Q: The target is single-stranded DNA-binding protein from Clostridium, possibly just one domain of it.

Target sequence: MNKVDLIGRVATKIEVKESKNNKKYIRFRIAVNSFNGREETTTFLSVITWSKSTVDFLEKFVNIGDLVSVSGEIVESRYESESGEVRYYTNIQTSNINLLNKAKEKEIS

Starting binder sequence: SKRELKKILKKIKRLARKFKKTKSKGKRKRILKKIKRLNREWLKISGGRYFFNLLNYMIKYFSSDELEYLIEPFVNQ

Computed backbone of the complex, before any changes:
Amino acid sequence: MNKVDLIGRVATKIEVKESKNNKKYIRFRIAVNSFNGREETTTFLSVITWSKSTVDFLEKFVNIGDLVSVSGEIVESRYESESGEVRYYTNIQTSNINLLNKAKEKEIS
Amino acid sequence: SKRELKKILKKIKRLARKFKKTKSKGKRKRILKKIKRLNREWLKISGGRYFFNLLNYMIKYFSSDELEYLIEPFVNQ
Repeated sequence: MNKVDLIGRVATKIEVKESKNNKKYIRFRIAVNSFNGREETTTFLSVITWSKSTVDFLEKFVNIGDLVSVSGEIVESRYESESGEVRYYTNIQTSNINLLNKAKEKEIS
Repeated sequence: SKRELKKILKKIKRLARKFKKTKSKGKRKRILKKIKRLNREWLKISGGRYFFNLLNYMIKYFSSDELEYLIEPFVNQ
């Protein structure tokens, strides 16, 4: 079983990116609050989606600070850095994100 | 310590209220830099503890671009 369910706030801007194969995706960070038995802690986790409908939803409706639910699985992503180093990143891969509450944005400058 | 974090939060709240009343772009940018410095102190003292309360507070006062700037130390630690 490889299942992850999270509730947290979007911690980076939502930006659509393209892979080398011209597939659109979004990767963003989520701030998840938890309790370690003594005090609150916040963990920042990386979320990725390759789902066209989820990418379109995120781009249109979701901004930094918004409260979202994320359902998916833990995946390891491998990439080669500019210097040729191979690095591994853990991502939560999802096609199931729900907007739970909008952050209050400043509307007037 | 919790006492230090409470002092930092008070400073951030005062600056956030000042930011809301300030129209000058230069003064607003200077206030954001001060808050970002305080956020770095918060991270250094707490290791990220109680950040969610701070984040919820800042969301009320700052736009998406301003929030991204302010919380960058926590995201890129």

A: Every structure and binding effect discussed here is computed, not measured.

Q: With the starting binder as the reference, what comes of glutamine in place of Phe19, glutamine in place of Leu55 and leucine in place of Ser64?

A: Predicted affinity is far lower, and no reliable complex emerges. In the reference, Leu55 rests against the target's Arg9, Ser64 grazes its Asn63, Ile64 and Glu105, and Phe19 makes no lasting contact. Polar glutamines could weaken both the interface and the binder's core.

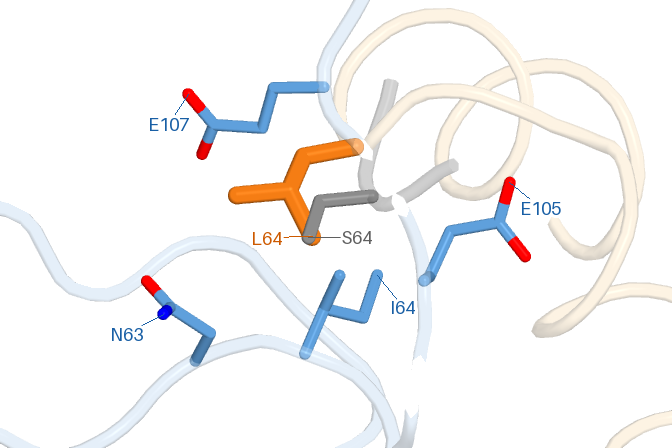
Leucine in place of Ser64 near target Asn63, Ile64 and Glu105, with the old side chain gray, the new one orange and the target blue. Only one of the repeated predictions is pictured each time, with dashes for its possible hydrogen bonds; the discussion ignores those that don't recur across predictions.

Q: What about methionine in place of Leu55, leucine in place of Lys60 and threonine in place of Ser63?

A: This candidate is expected to be a stronger binder and becomes the reference. Met55 only brushes the target's Arg9 and nearby residues, Leu60 loses a faint contact with target Lys104, and Thr63 just reaches target Glu105. The binder's Phe51 gains target Ala31, while its Ile59 leaves Arg9. These small shifts do not clearly explain the gain.

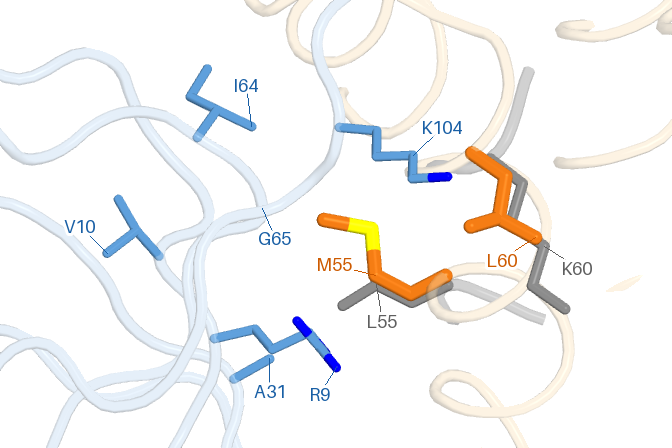
Methionine in place of Leu55 and leucine in place of Lys60, with target Arg9, Val10 and Lys104.

Q: And leucine in place of Phe62, with lysine in place of Glu66?

A: The pair is expected to reduce affinity sharply, leaving the binding mode uncertain. Phe62 only skims the target's Lys104 and Glu105, and Glu66 has no steady partner. A new positive charge near the target's lysine-rich tail may be unfavorable.

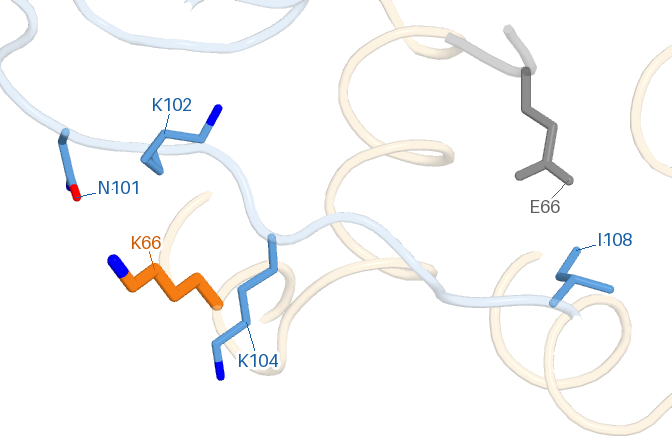
Lysine in place of Glu66, overlaid on the reference pose near target Lys102 and Lys104.

Q: How does asparagine in place of Arg49 fare alongside arginine in place of Phe51?

A: It underperforms badly in silico, with no dependable placement. Arg49 forms a salt bridge with the target's Glu39, which asparagine cannot keep. Phe51 covers the target's Ala31, Thr42 and Phe44, a largely nonpolar patch that probably suits a ring better than a charge.

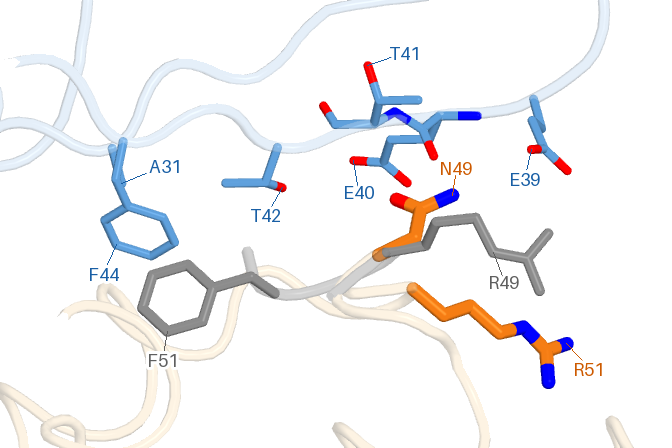
Asparagine in place of Arg49 and arginine in place of Phe51, overlaid on the reference pose near target Glu39 and Phe44.

Q: Suppose the binder has leucine in place of Met55, glutamate in place of Ile59 and tyrosine in place of Phe62?

A: A much weaker binder is expected, without a trustworthy pose. Leucine restores the starting residue, and Phe62 is peripheral. Ile59, in the third helix, lies against the target's Ala103, so a charge at this nonpolar contact is a plausible cause.

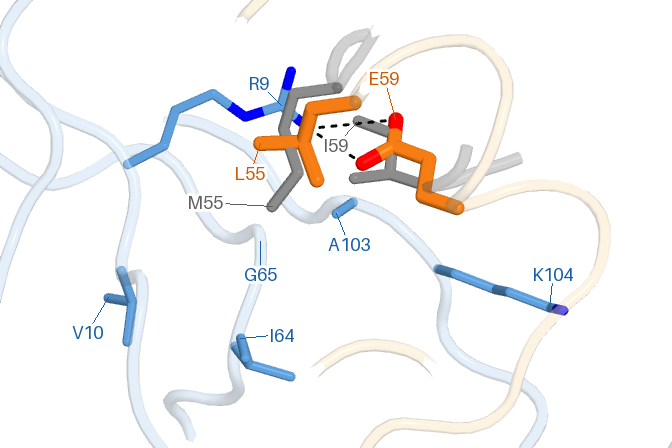
Glutamate in place of Ile59 and leucine in place of Met55, with target Arg9 and Ala103.

Q: What follows from serine in place of Met55, glycine in place of Ser64 and glutamine in place of Asp65?

A: Predicted affinity is much lower, and the complex is unresolved. Glutamine gives up Asp65's salt bridge to the target's Lys13, serine removes nonpolar bulk near its Arg9, and glycine may loosen the binder's fourth helix.

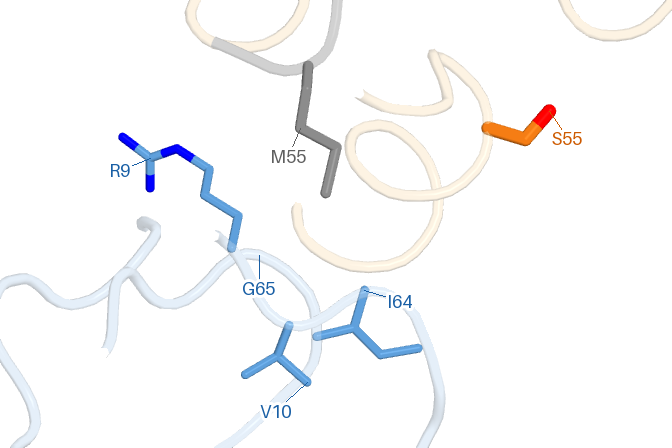
Serine in place of Met55, overlaid on the reference pose near target Arg9 and Val10.

Q: Take valine in place of Ile59, threonine in place of Glu66 and arginine in place of Glu68. What happens?

A: The candidate falls far behind in silico and finds no convincing pose. Glu68 sits against the target's Lys13 and Ile64, where arginine could be repelled by the lysine. Valine shortens the side chain meeting target Ala103, while Glu66 has no regular contact to lose.

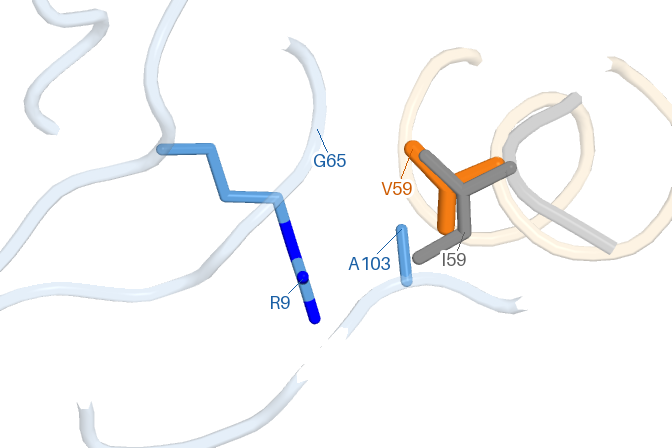
Valine in place of Ile59, overlaid on the reference pose near target Arg9 and Ala103.

Q: What of lysine in place of Glu66 with threonine in place of Val75?

A: These are expected to reduce affinity greatly, again without a credible complex. Val75 nestles against the target's Ala11 and Phe44, and its backbone hydrogen-bonds to target Arg29. Threonine is similar in shape but more polar. Lys66 also appears in an earlier unfavorable candidate, so either substitution could be responsible.

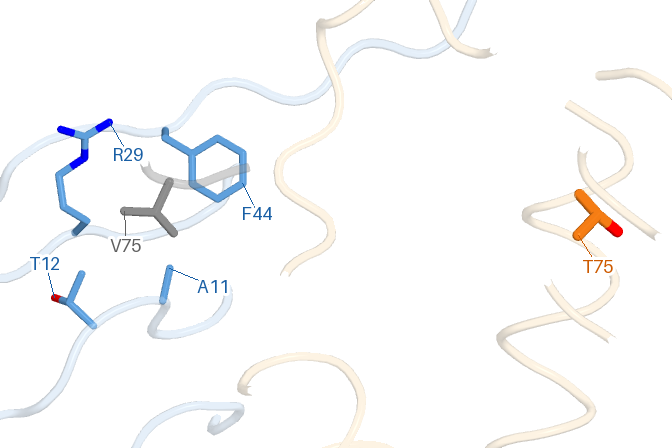
Threonine in place of Val75, overlaid on the reference pose near target Ala11, Arg29 and Phe44.

Q: And valine in place of Phe19 with glutamine in place of Glu66?

A: Predicted affinity is essentially unchanged, so the reference stays. Neither position holds a lasting target contact before or after. The binder's Val75 settles against target Arg29, and its Phe52 leaves target Val32. Position 66 apparently does not require a negative charge.

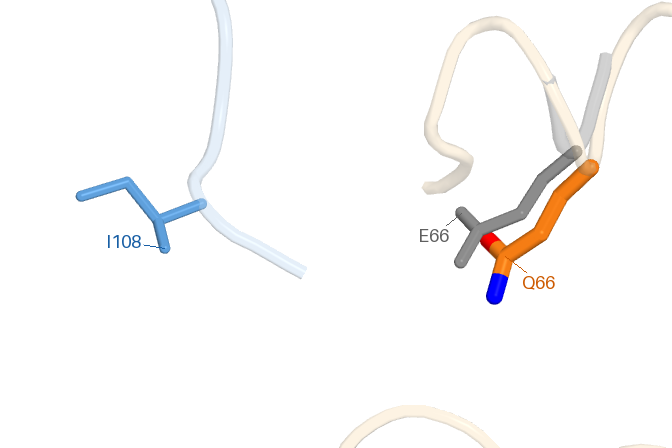
Glutamine in place of Glu66, with target Ile108.

Q: What do serine in place of Asn56 and proline in place of Phe74 do?

A: They are expected to make a far weaker binder, with no clear docking arrangement. Asn56 hydrogen-bonds to the target's Arg9, which serine may be too short to reach. Proline removes the ring lying against target Phe44 and may distort the fourth helix.

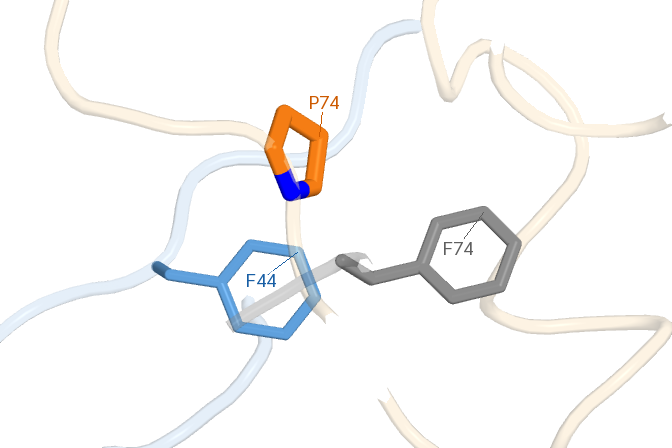
Proline in place of Phe74, overlaid on the reference pose beside target Phe44.

Q: How about asparagine in place of Gly48 and methionine in place of Phe52?

A: This candidate strongly outperforms the reference in silico and replaces it. Gly48 hardly reaches the target's Thr42, whereas Asn48 hydrogen-bonds to that residue's backbone through both main chain and side chain, and leans on Thr42 and Phe44. Met52 keeps Phe52's contacts with target Arg9, Ala31 and Asn33, but not Val32 or Thr42.

The binder's Tyr50 gains backbone pairing with target Glu40, and its Ser64 bonds to the backbone of target Ile64, while Phe51 and Val75 lose target Ala31 and Ala11, respectively. Fastening the binder's loop along a target strand plausibly drives the gain, though neither substitution appears alone.

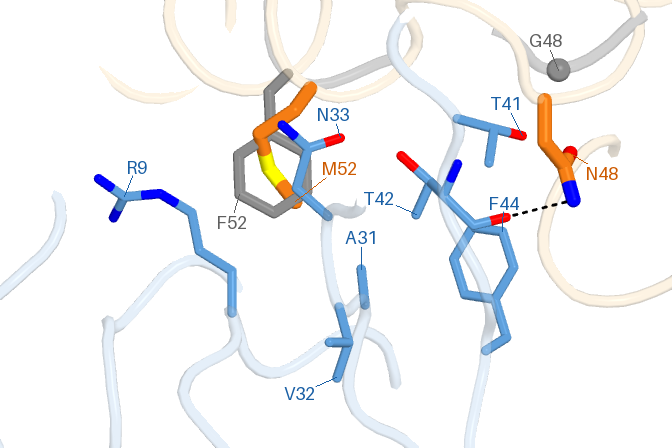
Asparagine in place of Gly48 and methionine in place of Phe52, with target Arg9, Ala31, Thr42 and Phe44.

Q: What results from glutamate in place of Arg49 and alanine in place of Ser64?

A: Predicted affinity stays about level, and neither is kept. Glu49 still touches the target's Glu39 but loses the salt bridge. Ala64 trades the hydrogen bond to target Ile64 for contact with target Asn63. Both bonds seem dispensable, unless the effects cancel.

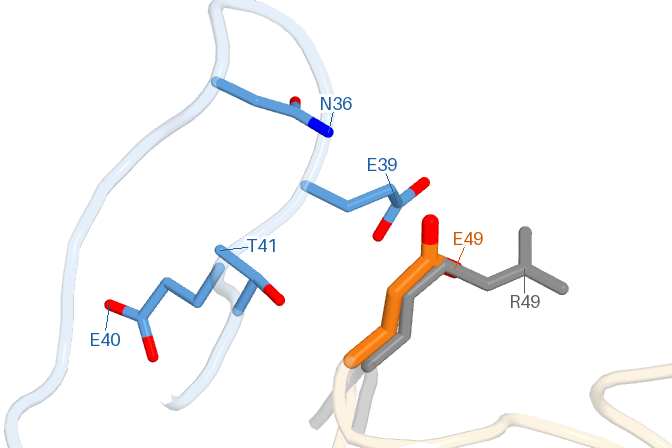
Glutamate in place of Arg49, with target Glu39 and Glu40.

Q: And tyrosine in place of Asn56, methionine in place of Leu67 and isoleucine in place of Val75?

A: A large drop in affinity is predicted. Tyr56 loses the hydrogen bond to the target's Arg9, and Met67 only grazes target Ile64, where leucine fits closely. Ile75 keeps target Phe44 and the bond to Arg29, but leans on Thr12 instead of Arg29. The binder's Ser64 also loses its hydrogen bond. Bulkier side chains may fit poorly here.

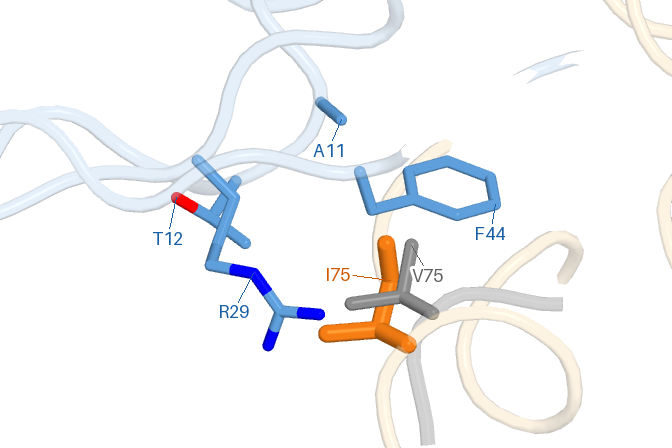
Isoleucine in place of Val75, with target Thr12, Arg29 and Phe44.

Q: What about leucine in place of Ile59, glutamate in place of Leu60 and phenylalanine in place of Leu67?

A: The candidate is expected to be a much weaker binder. Leu59 shifts from the target's Ala103 to its Arg9 and Gly65, Glu60 stays marginal near its Lys104, and Phe67 retains its Ile64. The binder's Ser64 loses its hydrogen bond, but Met52 gains a backbone bond to target Thr42, and Met55 reaches target Ala31. The contacts leave so large a loss unexplained.

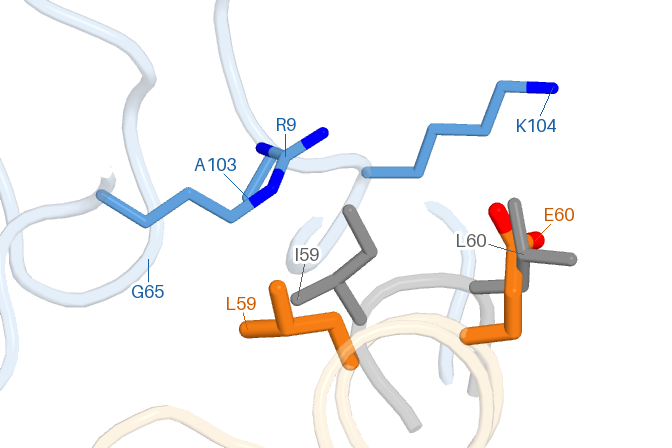
Leucine in place of Ile59 and glutamate in place of Leu60, with target Arg9, Ala103 and Lys104.

Q: How do aspartate in place of Met55 and glycine in place of Ser64 compare?

A: They underperform heavily in silico, giving no reliable pose. Met55 now rests against the target's Arg9. Aspartate might seem a natural partner, but this spot probably needs nonpolar bulk. Glycine also removes the side-chain bond to target Ile64 and adds flexibility.

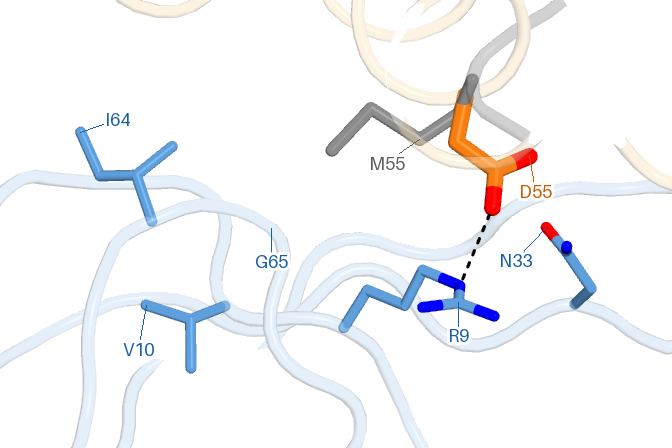
Aspartate in place of Met55, with target Arg9, Val10 and Ile64.

Q: What happens with serine in place of Met52, glutamate in place of Ile59 and glutamine in place of Val75?

A: Predicted affinity is far lower, and the binder cannot be placed with confidence. Met52 lies on the target's Arg9, Ala31 and Asn33, Ile59 on its Ala103, and Val75 on its Arg29 and Phe44. Making them all polar likely strips away much of the hydrophobic contact.

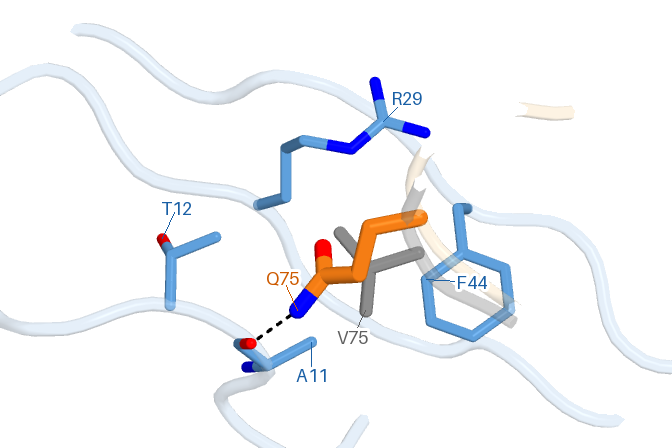
Glutamine in place of Val75, with target Ala11, Arg29 and Phe44.

Q: And arginine in place of Asn53 with alanine in place of Ser64?

A: The pair is expected to enhance affinity, giving a new reference. Asn53 scarcely meets the target's Glu40, while the longer, positive Arg53 forms a salt bridge with it. Ala64 again exchanges its bond to target Ile64 for contact with target Asn63. The salt bridge is a likely contributor, although alanine's share is unknown.

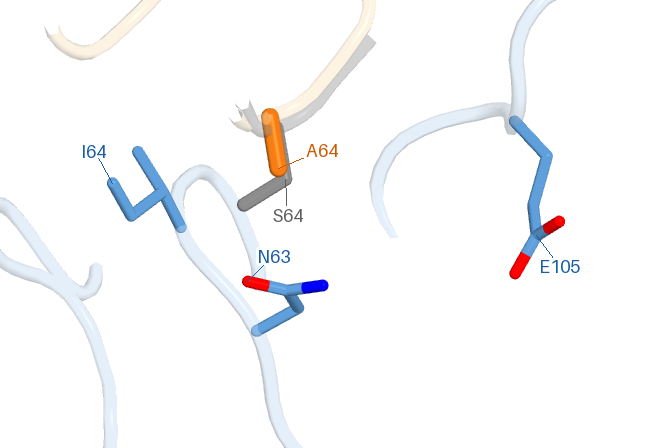
Alanine in place of Ser64, with target Asn63, Ile64 and Glu105.

Q: What comes of phenylalanine in place of Arg28 and arginine in place of Thr63?

A: This is expected to be a weaker binder. Phe28 removes a positive charge near the target's Lys106, but Arg63, keeping threonine's contact with that lysine, introduces another. The binder's Met52 gains a backbone bond to target Thr42, yet Asp65 and Glu68 lose their salt bridges to target Lys13, which may account for the decline.

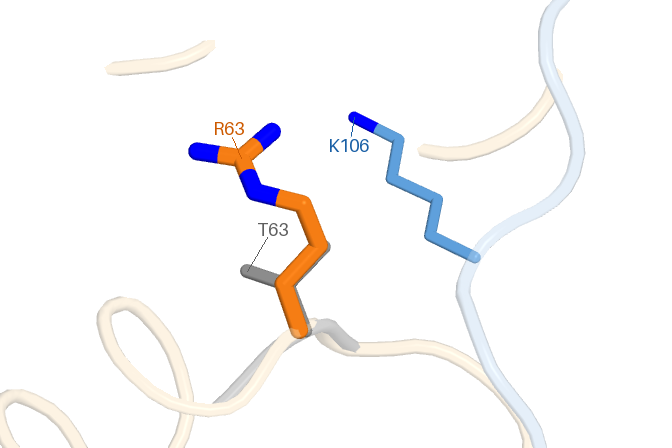
Arginine in place of Thr63, beside target Lys106.

Q: How about leucine in place of Tyr50, leucine in place of Phe62 and valine in place of Thr63?

A: They are expected to reduce affinity severely, with no settled complex. Tyr50 lies along the target's Glu39 and Glu40 and pairs with Glu40's backbone, an arrangement its ring may support. Thr63 touches target Lys106. Phe62 has no steady target contact, though it might stabilize the binder itself.

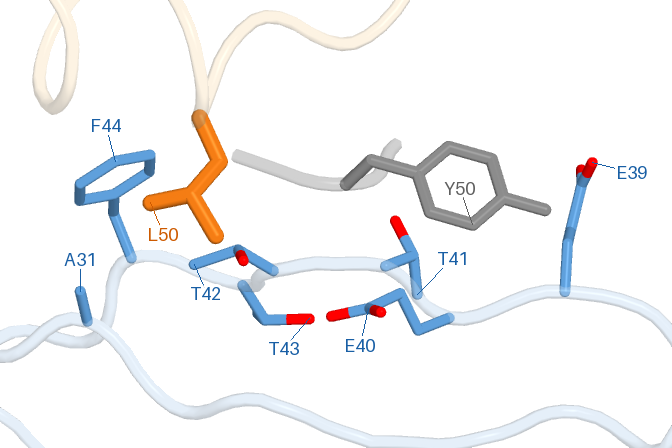
Leucine in place of Tyr50, overlaid on the reference pose near target Glu39 and Glu40.

Q: Which design is best overall?

A: The reference carrying Asn48, Met52, Arg53, Met55, Leu60, Thr63 and Ala64. Its predicted affinity is far higher than the starting binder's, and its interface is modelled with confidence.

Final sequence: SKRELKKILKKIKRLARKFKKTKSKGKRKRILKKIKRLNREWLKISGNRYFMRLMNYMILYFTADELEYLIEPFVNQ

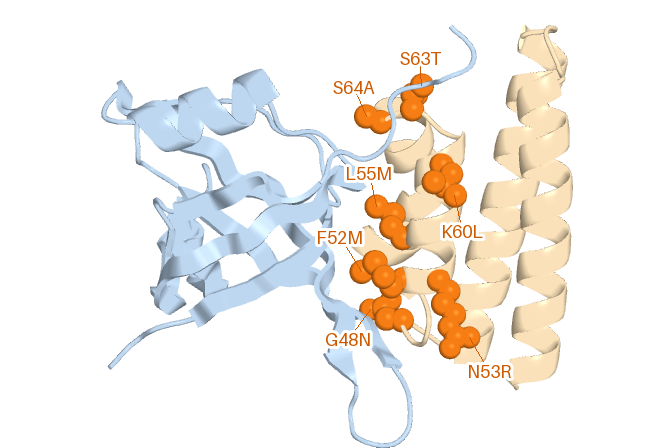
The whole final complex, with the target pale blue, the binder pale orange and side chains differing from the start as orange spheres.

Q: What does this target want from a binder?

A: The predictions favor a loop hydrogen-bonded to the target's backbone, with binder Asn48 at Thr42 and Tyr50 at Glu40. Beside it they favor nonpolar side chains: Phe51, Phe74 and Val75 around target Phe44, Met52 and Met55 against target Arg9, and Ile59, Leu67 and Ile71 on target Ala103, Ile64 and Ala11, respectively. Polar partners complete the interface, with Asn56 bonding to target Arg9, Arg53 pairing with target Glu40, and acidic Asp65 and Glu68 meeting target Lys13.

They disfavor polar or charged residues at binder positions 51, 52, 55, 59 and 75, added positive charge at 63, 66 or 68, and glycine or proline in the fourth helix. Because the substitutions always come in groups, these position-by-position preferences remain inferences.